# Design review: an antibody Fv against a Bacteroidales carboxypeptidase-like regulatory domain-containing protein

The starting design was an antibody Fv whose heavy chain (HC) and light chain (LC) lay across strands and loops of a carboxypeptidase-like regulatory domain-containing protein from Bacteroidales.

Target: MKKCLLLLGAVIFLLSGCGTYNYDIFASVSGVITDAADGTPLENVSVTIIPGANSILTGADGKFNFSDLEEGQYTVSVQKSGYQSNRKTITAVSGETVNADITMAIIPTN

Starting design: VH: QVQLVESGGGSVQPGRSLRLSCEASGFTFSSSTMHWVRQPPGKGLEWVSSIRQGGGITAYADSVKGRFTISRDNARNSLYLQMNSLRLEDTAFYYCAKEPDYTGRYPPYKGYWGQGTLVTVSS VL: QSVLTQPPSASGTPGQRVTISCSGSSSNIDGSPVYWYQQLPGTAPKLLIYRNSKRPSGVPDRFSGSRSGTSASLAISGLRSEDEADYYCAAYDLSGTIKLVFGTGTKVTVL

Predicted starting complex, target first:
Amino acid sequence: MKKCLLLLGAVIFLLSGCGTYNYDIFASVSGVITDAADGTPLENVSVTIIPGANSILTGADGKFNFSDLEEGQYTVSVQKSGYQSNRKTITAVSGETVNADITMAIIPTN
Amino acid sequence: QVQLVESGGGSVQPGRSLRLSCEASGFTFSSSTMHWVRQPPGKGLEWVSSIRQGGGITAYADSVKGRFTISRDNARNSLYLQMNSLRLEDTAFYYCAKEPDYTGRYPPYKGYWGQGTLVTVSS
Amino acid sequence: QSVLTQPPSASGTPGQRVTISCSGSSSNIDGSPVYWYQQLPGTAPKLLIYRNSKRPSGVPDRFSGSRSGTSASLAISGLRSEDEADYYCAAYDLSGTIKLVFGTGTKVTVL
Repeated sequence: MKKCLLLLGAVIFLLSGCGTYNYDIFASVSGVITDAADGTPLENVSVTIIPGANSILTGADGKFNFSDLEEGQYTVSVQKSGYQSNRKTITAVSGETVNADITMAIIPTN
Repeated sequence: QVQLVESGGGSVQPGRSLRLSCEASGFTFSSSTMHWVRQPPGKGLEWVSSIRQGGGITAYADSVKGRFTISRDNARNSLYLQMNSLRLEDTAFYYCAKEPDYTGRYPPYKGYWGQGTLVTVSS
Repeated sequence: QSVLTQPPSASGTPGQRVTISCSGSSSNIDGSPVYWYQQLPGTAPKLLIYRNSKRPSGVPDRFSGSRSGTSASLAISGLRSEDEADYYCAAYDLSGTIKLVFGTGTKVTVL
């Protein structure tokens, strides 16, 4: 599908740019980090997306979002003190938000 | 066009400190993850440190952790590496490198490196 | 800290195909995209391959990359004298704090 809205808006007014109009080539990855045992959202989880190496820390809702991505394969890696690290590989698709929900288990103590 | 220019290299004795700088232009520095990578003369590439766009998340190679500090000044488009307690094995060319862009925005910029600055640690 | 293993050297005559292996582990190549860098003598490294097999604009299609399991490979078809350089693979290590890891490097000689 042509990314340019020139027929639609191009003409005129929207010279604001045939090339700046529609960003259907952008992808997003989002999800929620939860405790594997009770399903509650986890705060202060370091969520890193590879490639790009961008990271964020989750708030109380356990949510994260990476936007403005080129389509392709990504790995989301999660780390939190006291928890086993985890990761999930997904394929981001232009114009869509792909889910990368991840659970984390507490490091066992014996 | 993307440019990365390192400076601050030189010769020092073991145990001393140096501060490297990297001046960036031609891209949105504040939105990019940046790296320091070193190369001892005649040897391979070794990652040293990385810093996210906000400056709050950093990572270090085990060989430099506790001695080196990466930082950035987004207002000045500058990346820094403070190197304390320098050792003979820290002798290397030090490169400033930009993480490749993985944004869907056009035009995509793919990773860039500076030309390096030489740090020599010798008695 | 982990390292990716490459042969120290490879060689060929003009027109030949040269391949360079990059051996890693489940903590890096298995979960990370693989990058390849070319370093011509006296210059900074230049990105040659990203996302295992993709070429940035300006990189000739005689350079190709692949990944299988914990290993990656760079192939140079139609070897030319200007391909004489050092080649490094790279990937992220995902076993803890995310770290970048380079291969040991391969010197390619054109005979």

Numbering runs sequentially along each chain, and binder residues are marked HC or LC. Both chains met around target Pro51 and Gly52. CDR-H3 reached the target's acidic Asp68 and Glu70, CDR-H2 rested on its Ser55, and CDR-L3 spanned its strands from Thr48 to Arg87. All structures and binding outcomes here were computed, not measured.

## Trial 1

HC arginine 52 to lysine came with HC arginine 105 to serine. The first arginine had rested on target Ser55; the second had lain against target Phe26 and formed a salt bridge with Asp68. With these swaps, the binder was predicted to grip far worse than the starting design, the first reference. No reliable pose emerged, so blaming the missing salt bridge remained conjecture.

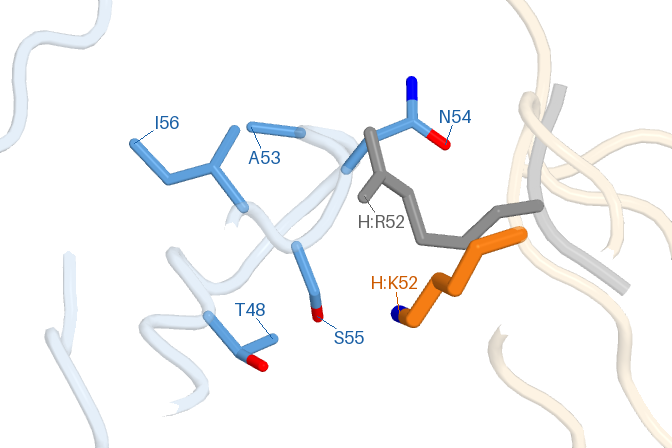
HC arginine 52 to lysine, with the old side chain gray, the new one orange and target residues, including Asn54 and Ser55, blue. Throughout, dashed lines are the polar contacts of just the one model drawn; some don't hold up in repeat predictions, and the text doesn't count them.

## Trial 2

HC tyrosine 102 to tryptophan came with HC arginine 105 to leucine. The tyrosine had covered target Pro51 and Gly52 and hydrogen-bonded to Glu70, backbone to backbone; the arginine had held target Phe26 and Asp68. Against the reference, the pair lost heavily on predicted binding. The binder again could not be placed reliably. Both trials removed HC Arg105, suggesting that it mattered, though neither isolated it.

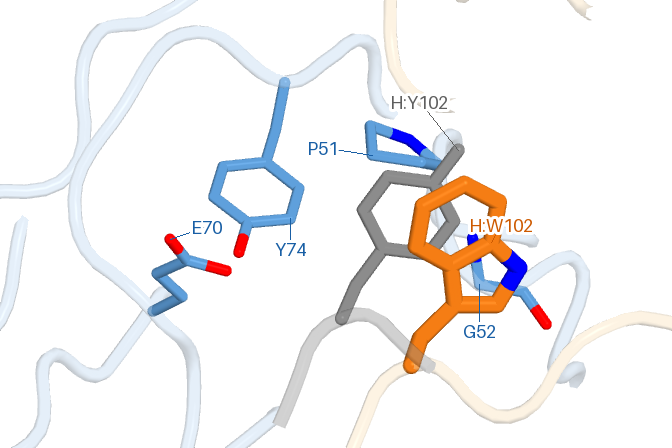
HC tyrosine 102 to tryptophan, with target Pro51, Gly52, Glu70 and Tyr74.

## Trial 3

HC arginine 52 to asparagine shortened the side chain lying on target Ser55. Predicted affinity improved, and this became the reference. The asparagine hydrogen-bonded to that serine's backbone, HC Ile57 gained target Ile56 and Leu57, and LC Ile98 gained target Ile50, although LC Arg51 lost its salt bridge to target Glu70. A compact amide probably suited the exposed backbone and let CDR-H2 settle closer.

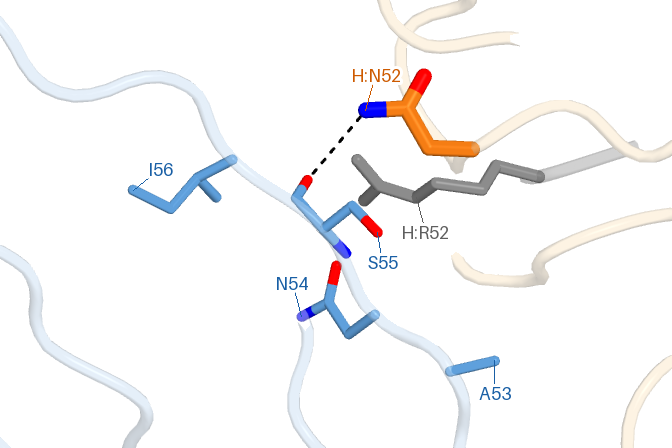
HC arginine 52 to asparagine, with target Ala53 through Ile56.

## Trial 4

LC leucine 94 to alanine trimmed a side chain that had leaned on target Arg87. With alanine, the binder was expected to grip worse. It only grazed target Ser77, Ser85 and Arg87, suggesting that a methyl group could not replace leucine's nonpolar reach.

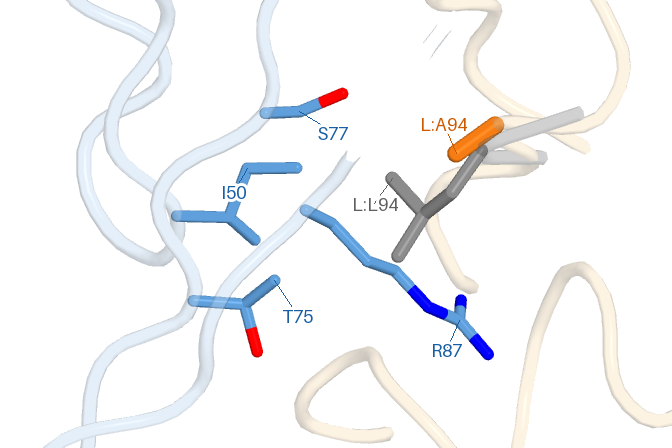
LC leucine 94 to alanine, with target Ile50, Thr75, Ser77 and Arg87.

## Trial 5

HC threonine 33 to tryptophan came with HC glutamine 53 to glycine. The old residues had hydrogen-bonded to the target's Ala53 backbone and Asn54, respectively. Against the reference, modelled binding fell sharply. Tryptophan still touched target Ala53, but both bonds vanished, as did the HC Asn52 bond and the HC Ile57 contacts with target Ile56 and Leu57. Either added bulk or a looser loop could have disrupted this patch.

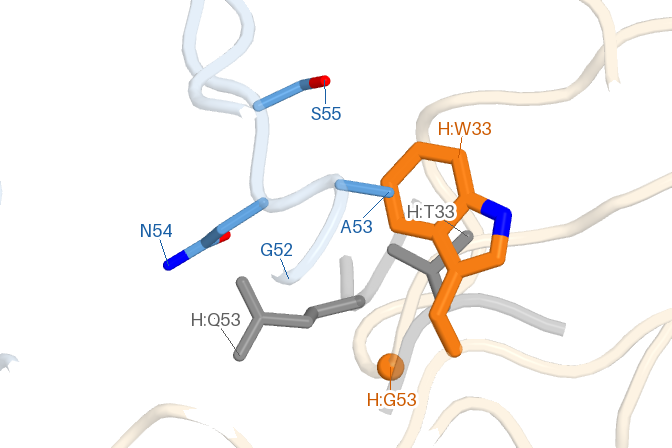
HC threonine 33 to tryptophan and glutamine 53 to glycine, with target Gly52 through Ser55.

## Trial 6

HC asparagine 52 to glutamine came with LC serine 95 to asparagine. The old residues had bonded to the target's Ser55 backbone and brushed its Ser85, respectively. Predicted affinity declined from the reference. Glutamine bonded to the target's Ala53 backbone instead, HC Ile57 lost target Ile56 and Leu57, and LC Asn95 made no lasting contact. The longer amide may have displaced CDR-H2, though the LC swap could have contributed.

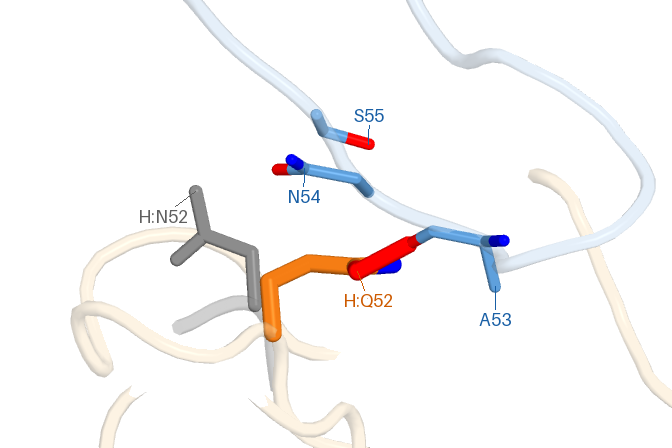
HC asparagine 52 to glutamine, with target Ala53, Asn54 and Ser55.

## Trial 7

HC tyrosine 106 to arginine came with LC tyrosine 92 to serine. Only the LC tyrosine had made steady contact, covering target Ile50 and Ala53. With both swaps, the predicted grip weakened. Serine scarcely reached target Ile50, while arginine skimmed target Tyr23 and Asp24. Losing the ring over a nonpolar patch seemed the likelier cause.

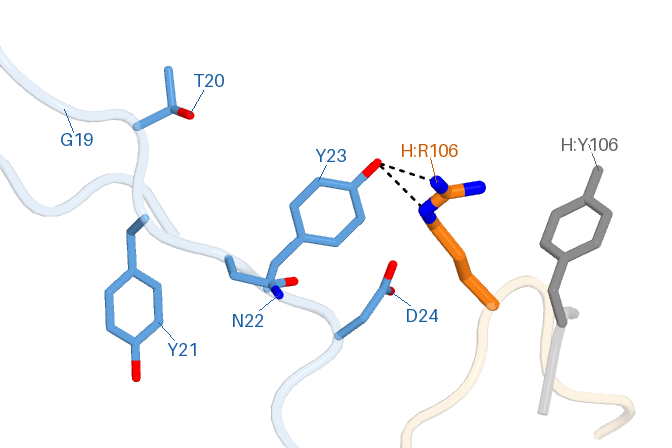
HC tyrosine 106 to arginine, with target Gly19 through Asp24.

## Trial 8

HC glutamate 99 to lysine came with HC tyrosine 106 to valine. The glutamate had sat against target Gly52 and Ala53; the tyrosine had no stable partner. Against the reference, the pair lost badly on computed binding. No trustworthy pose was available to explain why, though reversing a charge at the centre of the interface was a plausible cause.

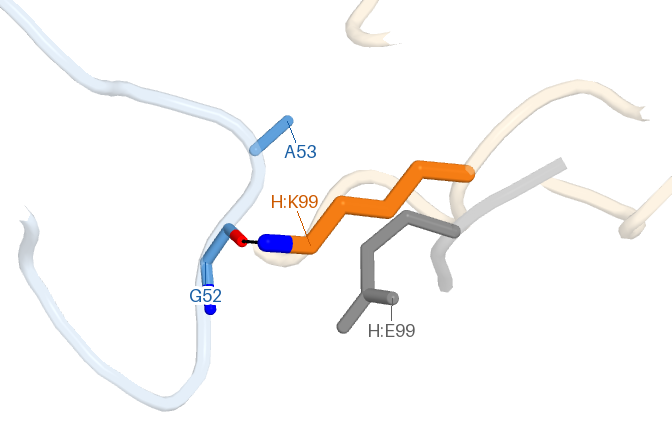
HC glutamate 99 to lysine, with target Gly52 and Ala53.

## Trial 9

HC threonine 103 to leucine came with HC tyrosine 106 to isoleucine. The threonine had lightly touched target Asp68, Leu69 and Glu70; the tyrosine had held nothing steadily. Predicted affinity stayed near the reference, which was retained. Leucine nestled against target Ile49, Gly52, Asn54 and Leu69, while isoleucine stayed unengaged. HC Tyr102 lost its packing and backbone bond, so gains and losses may have cancelled.

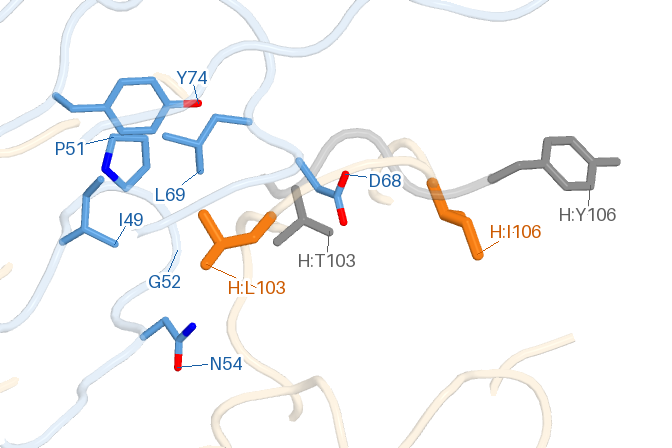
HC threonine 103 to leucine and tyrosine 106 to isoleucine, with target Ile49, Gly52, Asn54 and Leu69.

## Trial 10

HC isoleucine 57 to threonine came with HC glycine 104 to aspartate. The isoleucine had covered target Ser55 through Leu57; the glycine had grazed target residues including Phe26, Asp68 and Glu70. With these swaps, the binder was predicted to grip worse. Threonine kept only faint contacts, aspartate found no steady partner, and HC Tyr102 lost its backbone bond. Reduced packing, repulsion between acids, or both could have been responsible.

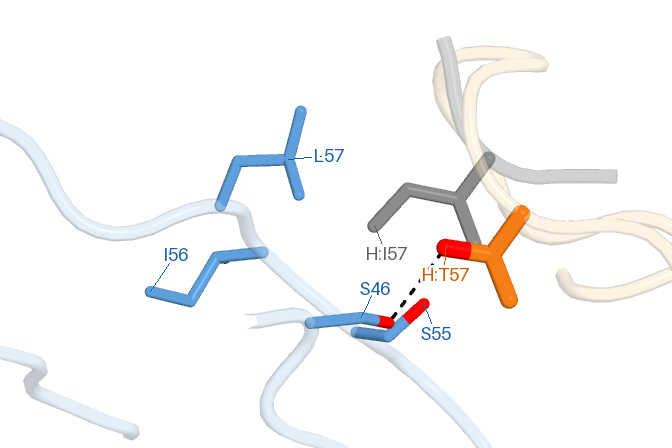
HC isoleucine 57 to threonine, with target Ser46, Ser55, Ile56 and Leu57.

## Trial 11

HC glycine 104 to proline came with HC lysine 110 to arginine. The glycine had skimmed the target around Phe26 and Glu70; the lysine had no steady contact in the reference. The pair won on predicted binding, and both swaps entered the reference. Proline fitted against target Ile25, Phe26, Leu69 and Glu70, while arginine remained unengaged. The ring probably added nonpolar contact and stiffened the loop, though this trial did not separate the swaps.

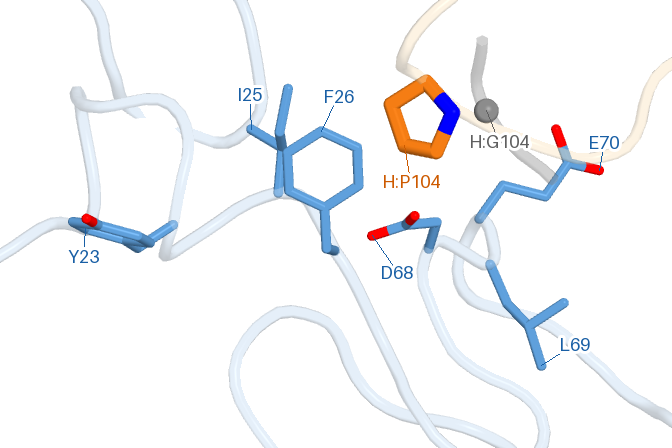
HC glycine 104 to proline, with target Ile25, Phe26, Leu69 and Glu70.

## Trial 12

LC serine 26 to histidine changed a residue whose backbone had hydrogen-bonded to target Arg87. Computed affinity was essentially unchanged, and the reference stood. Histidine kept the bond, presumably because it required no particular side chain.

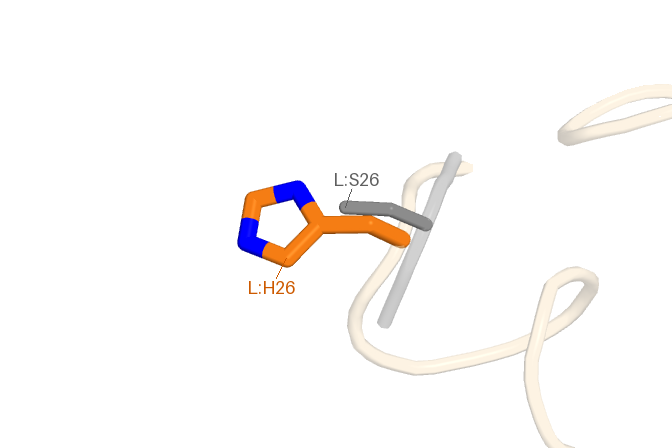
LC serine 26 to histidine, with no target residue near enough to draw.

## Trial 13

LC asparagine 28 to aspartate came with LC tyrosine 35 to tryptophan. The asparagine had lacked steady contact, and the tyrosine had just reached target Pro51. With both swaps, the binder was predicted to grip better and became the reference. Tryptophan pressed against that proline, while aspartate stayed unengaged. LC Leu94 gained target Thr75 and a backbone bond to target Arg87, though LC Pro33 lost target Ile50. Aromatic faces suit proline rings, making tryptophan the likelier, but unproven, contributor.

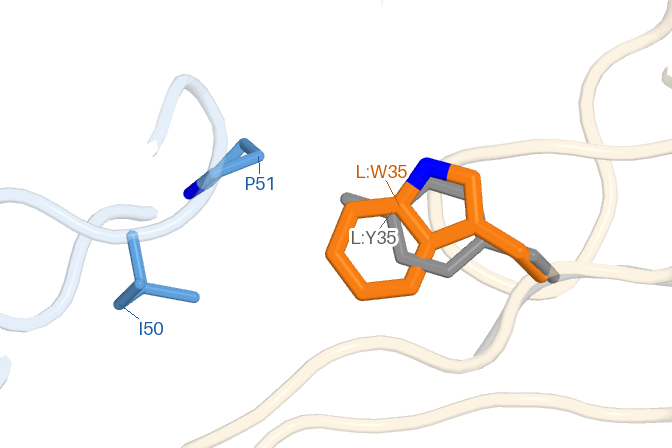
LC tyrosine 35 to tryptophan, with target Ile50 and Pro51.

## Trial 14

HC threonine 33 to proline came with HC proline 104 to threonine. The old threonine had bonded to the target's Ala53 backbone; the old proline had contacted target Ile25, Phe26, Leu69 and Glu70. Against the reference, the pair lost on modelled binding. HC Pro33 touched target Ala53 but could not donate a hydrogen bond, HC Thr104 kept only target Phe26 and Glu70, and HC Thr103 lost its bond to the target's Asp68 backbone. Either swap could have explained the decline.

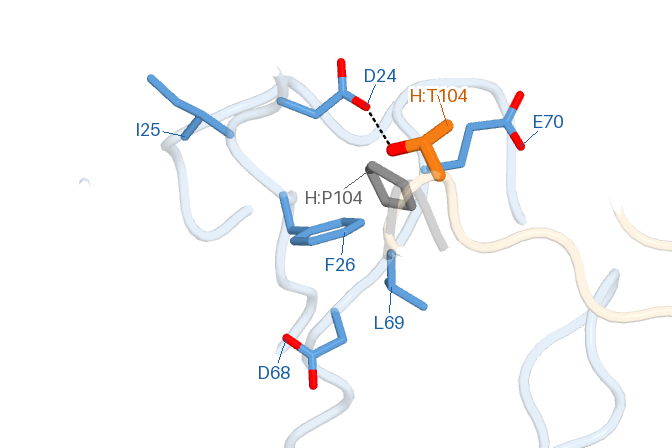
HC proline 104 to threonine, with target Ile25, Phe26, Leu69 and Glu70.

## Trial 15

LC threonine 97 to serine removed a methyl group from a residue brushing target Gln79. Predicted affinity roughly matched the reference, which was kept. Serine made the same faint contact, so the methyl apparently mattered little.

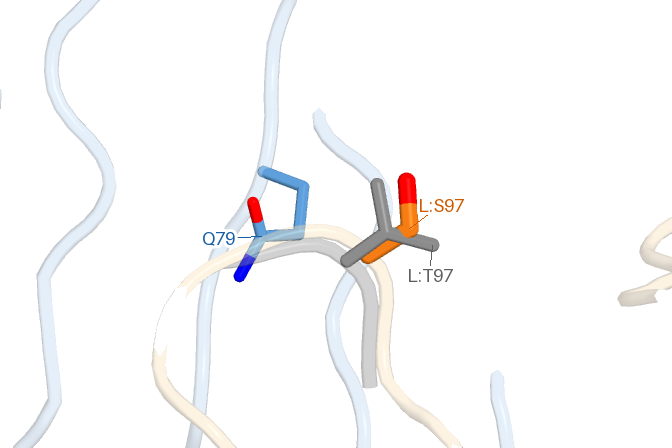
LC threonine 97 to serine, with target Gln79.

## Trial 16

LC glycine 96 to lysine altered a residue whose backbone had bonded to target Gln79. With lysine, the expected grip was about the same, and the reference stood. That bond gave way to a glancing contact, LC Leu94 lost its bond to target Arg87, and LC Ile98 left target Ser77. These losses did not explain the tie.

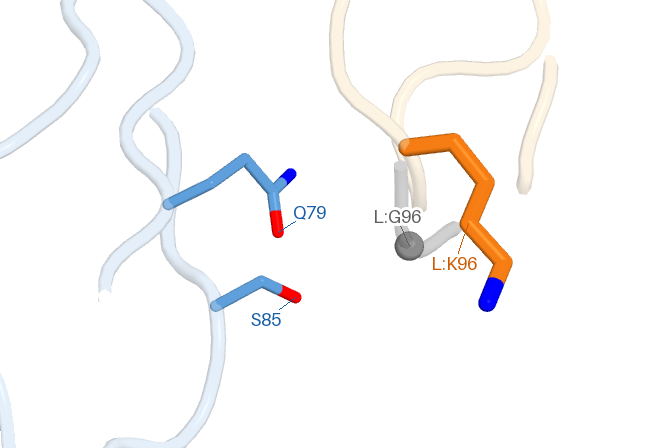
LC glycine 96 to lysine, with target Gln79 and Ser85.

## The final design and what the target favored

The trial 13 design was best overall, with far better predicted binding than the start. It carried HC Asn52, Pro104 and Arg110, plus LC Asp28 and Trp35.

Final design: VH: QVQLVESGGGSVQPGRSLRLSCEASGFTFSSSTMHWVRQPPGKGLEWVSSINQGGGITAYADSVKGRFTISRDNARNSLYLQMNSLRLEDTAFYYCAKEPDYTPRYPPYRGYWGQGTLVTVSS VL: QSVLTQPPSASGTPGQRVTISCSGSSSDIDGSPVWWYQQLPGTAPKLLIYRNSKRPSGVPDRFSGSRSGTSASLAISGLRSEDEADYYCAAYDLSGTIKLVFGTGTKVTVL

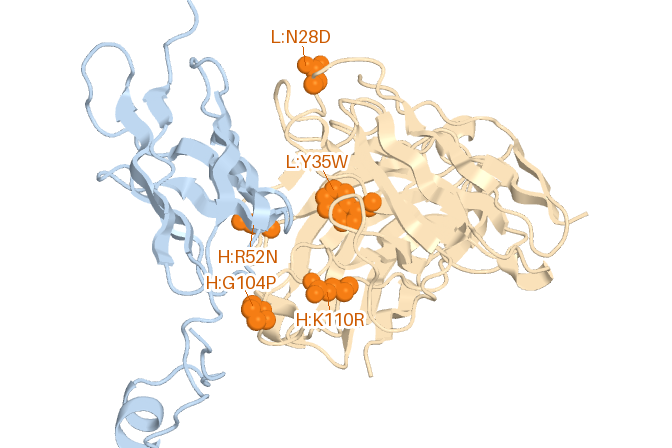
The final complex, with the target pale blue, the binder pale orange and side chains that differ from the start as orange spheres.

Along target Ala53 through Leu57, the predictions favored compact hydrogen-bond donors beside nonpolar packing. HC Asn52 was the only gain isolated by a single swap, and it sat alongside polar HC Thr33 and Gln53 and nonpolar HC Ile57. Around target Ile50 and Pro51, they favored aromatic rings at LC 35 and 92, with HC Tyr102 and Glu99 nearby. Elsewhere they favored HC Pro104 against target Ile25, Phe26 and Leu69, positive HC Arg105 beside target Asp68, and leucine's bulk at LC 94.

The swaps tried at LC 26, 96 and 97 made little predicted difference. The predictions argued against long side chains at HC 52 and against trimming LC Leu94. On the weaker evidence of paired swaps, they also discouraged removing HC Arg105, reversing the charge at HC 99, placing an acid at HC 104, shrinking HC Ile57 or LC Tyr92, and giving up the hydrogen bonds at HC 33 and 53.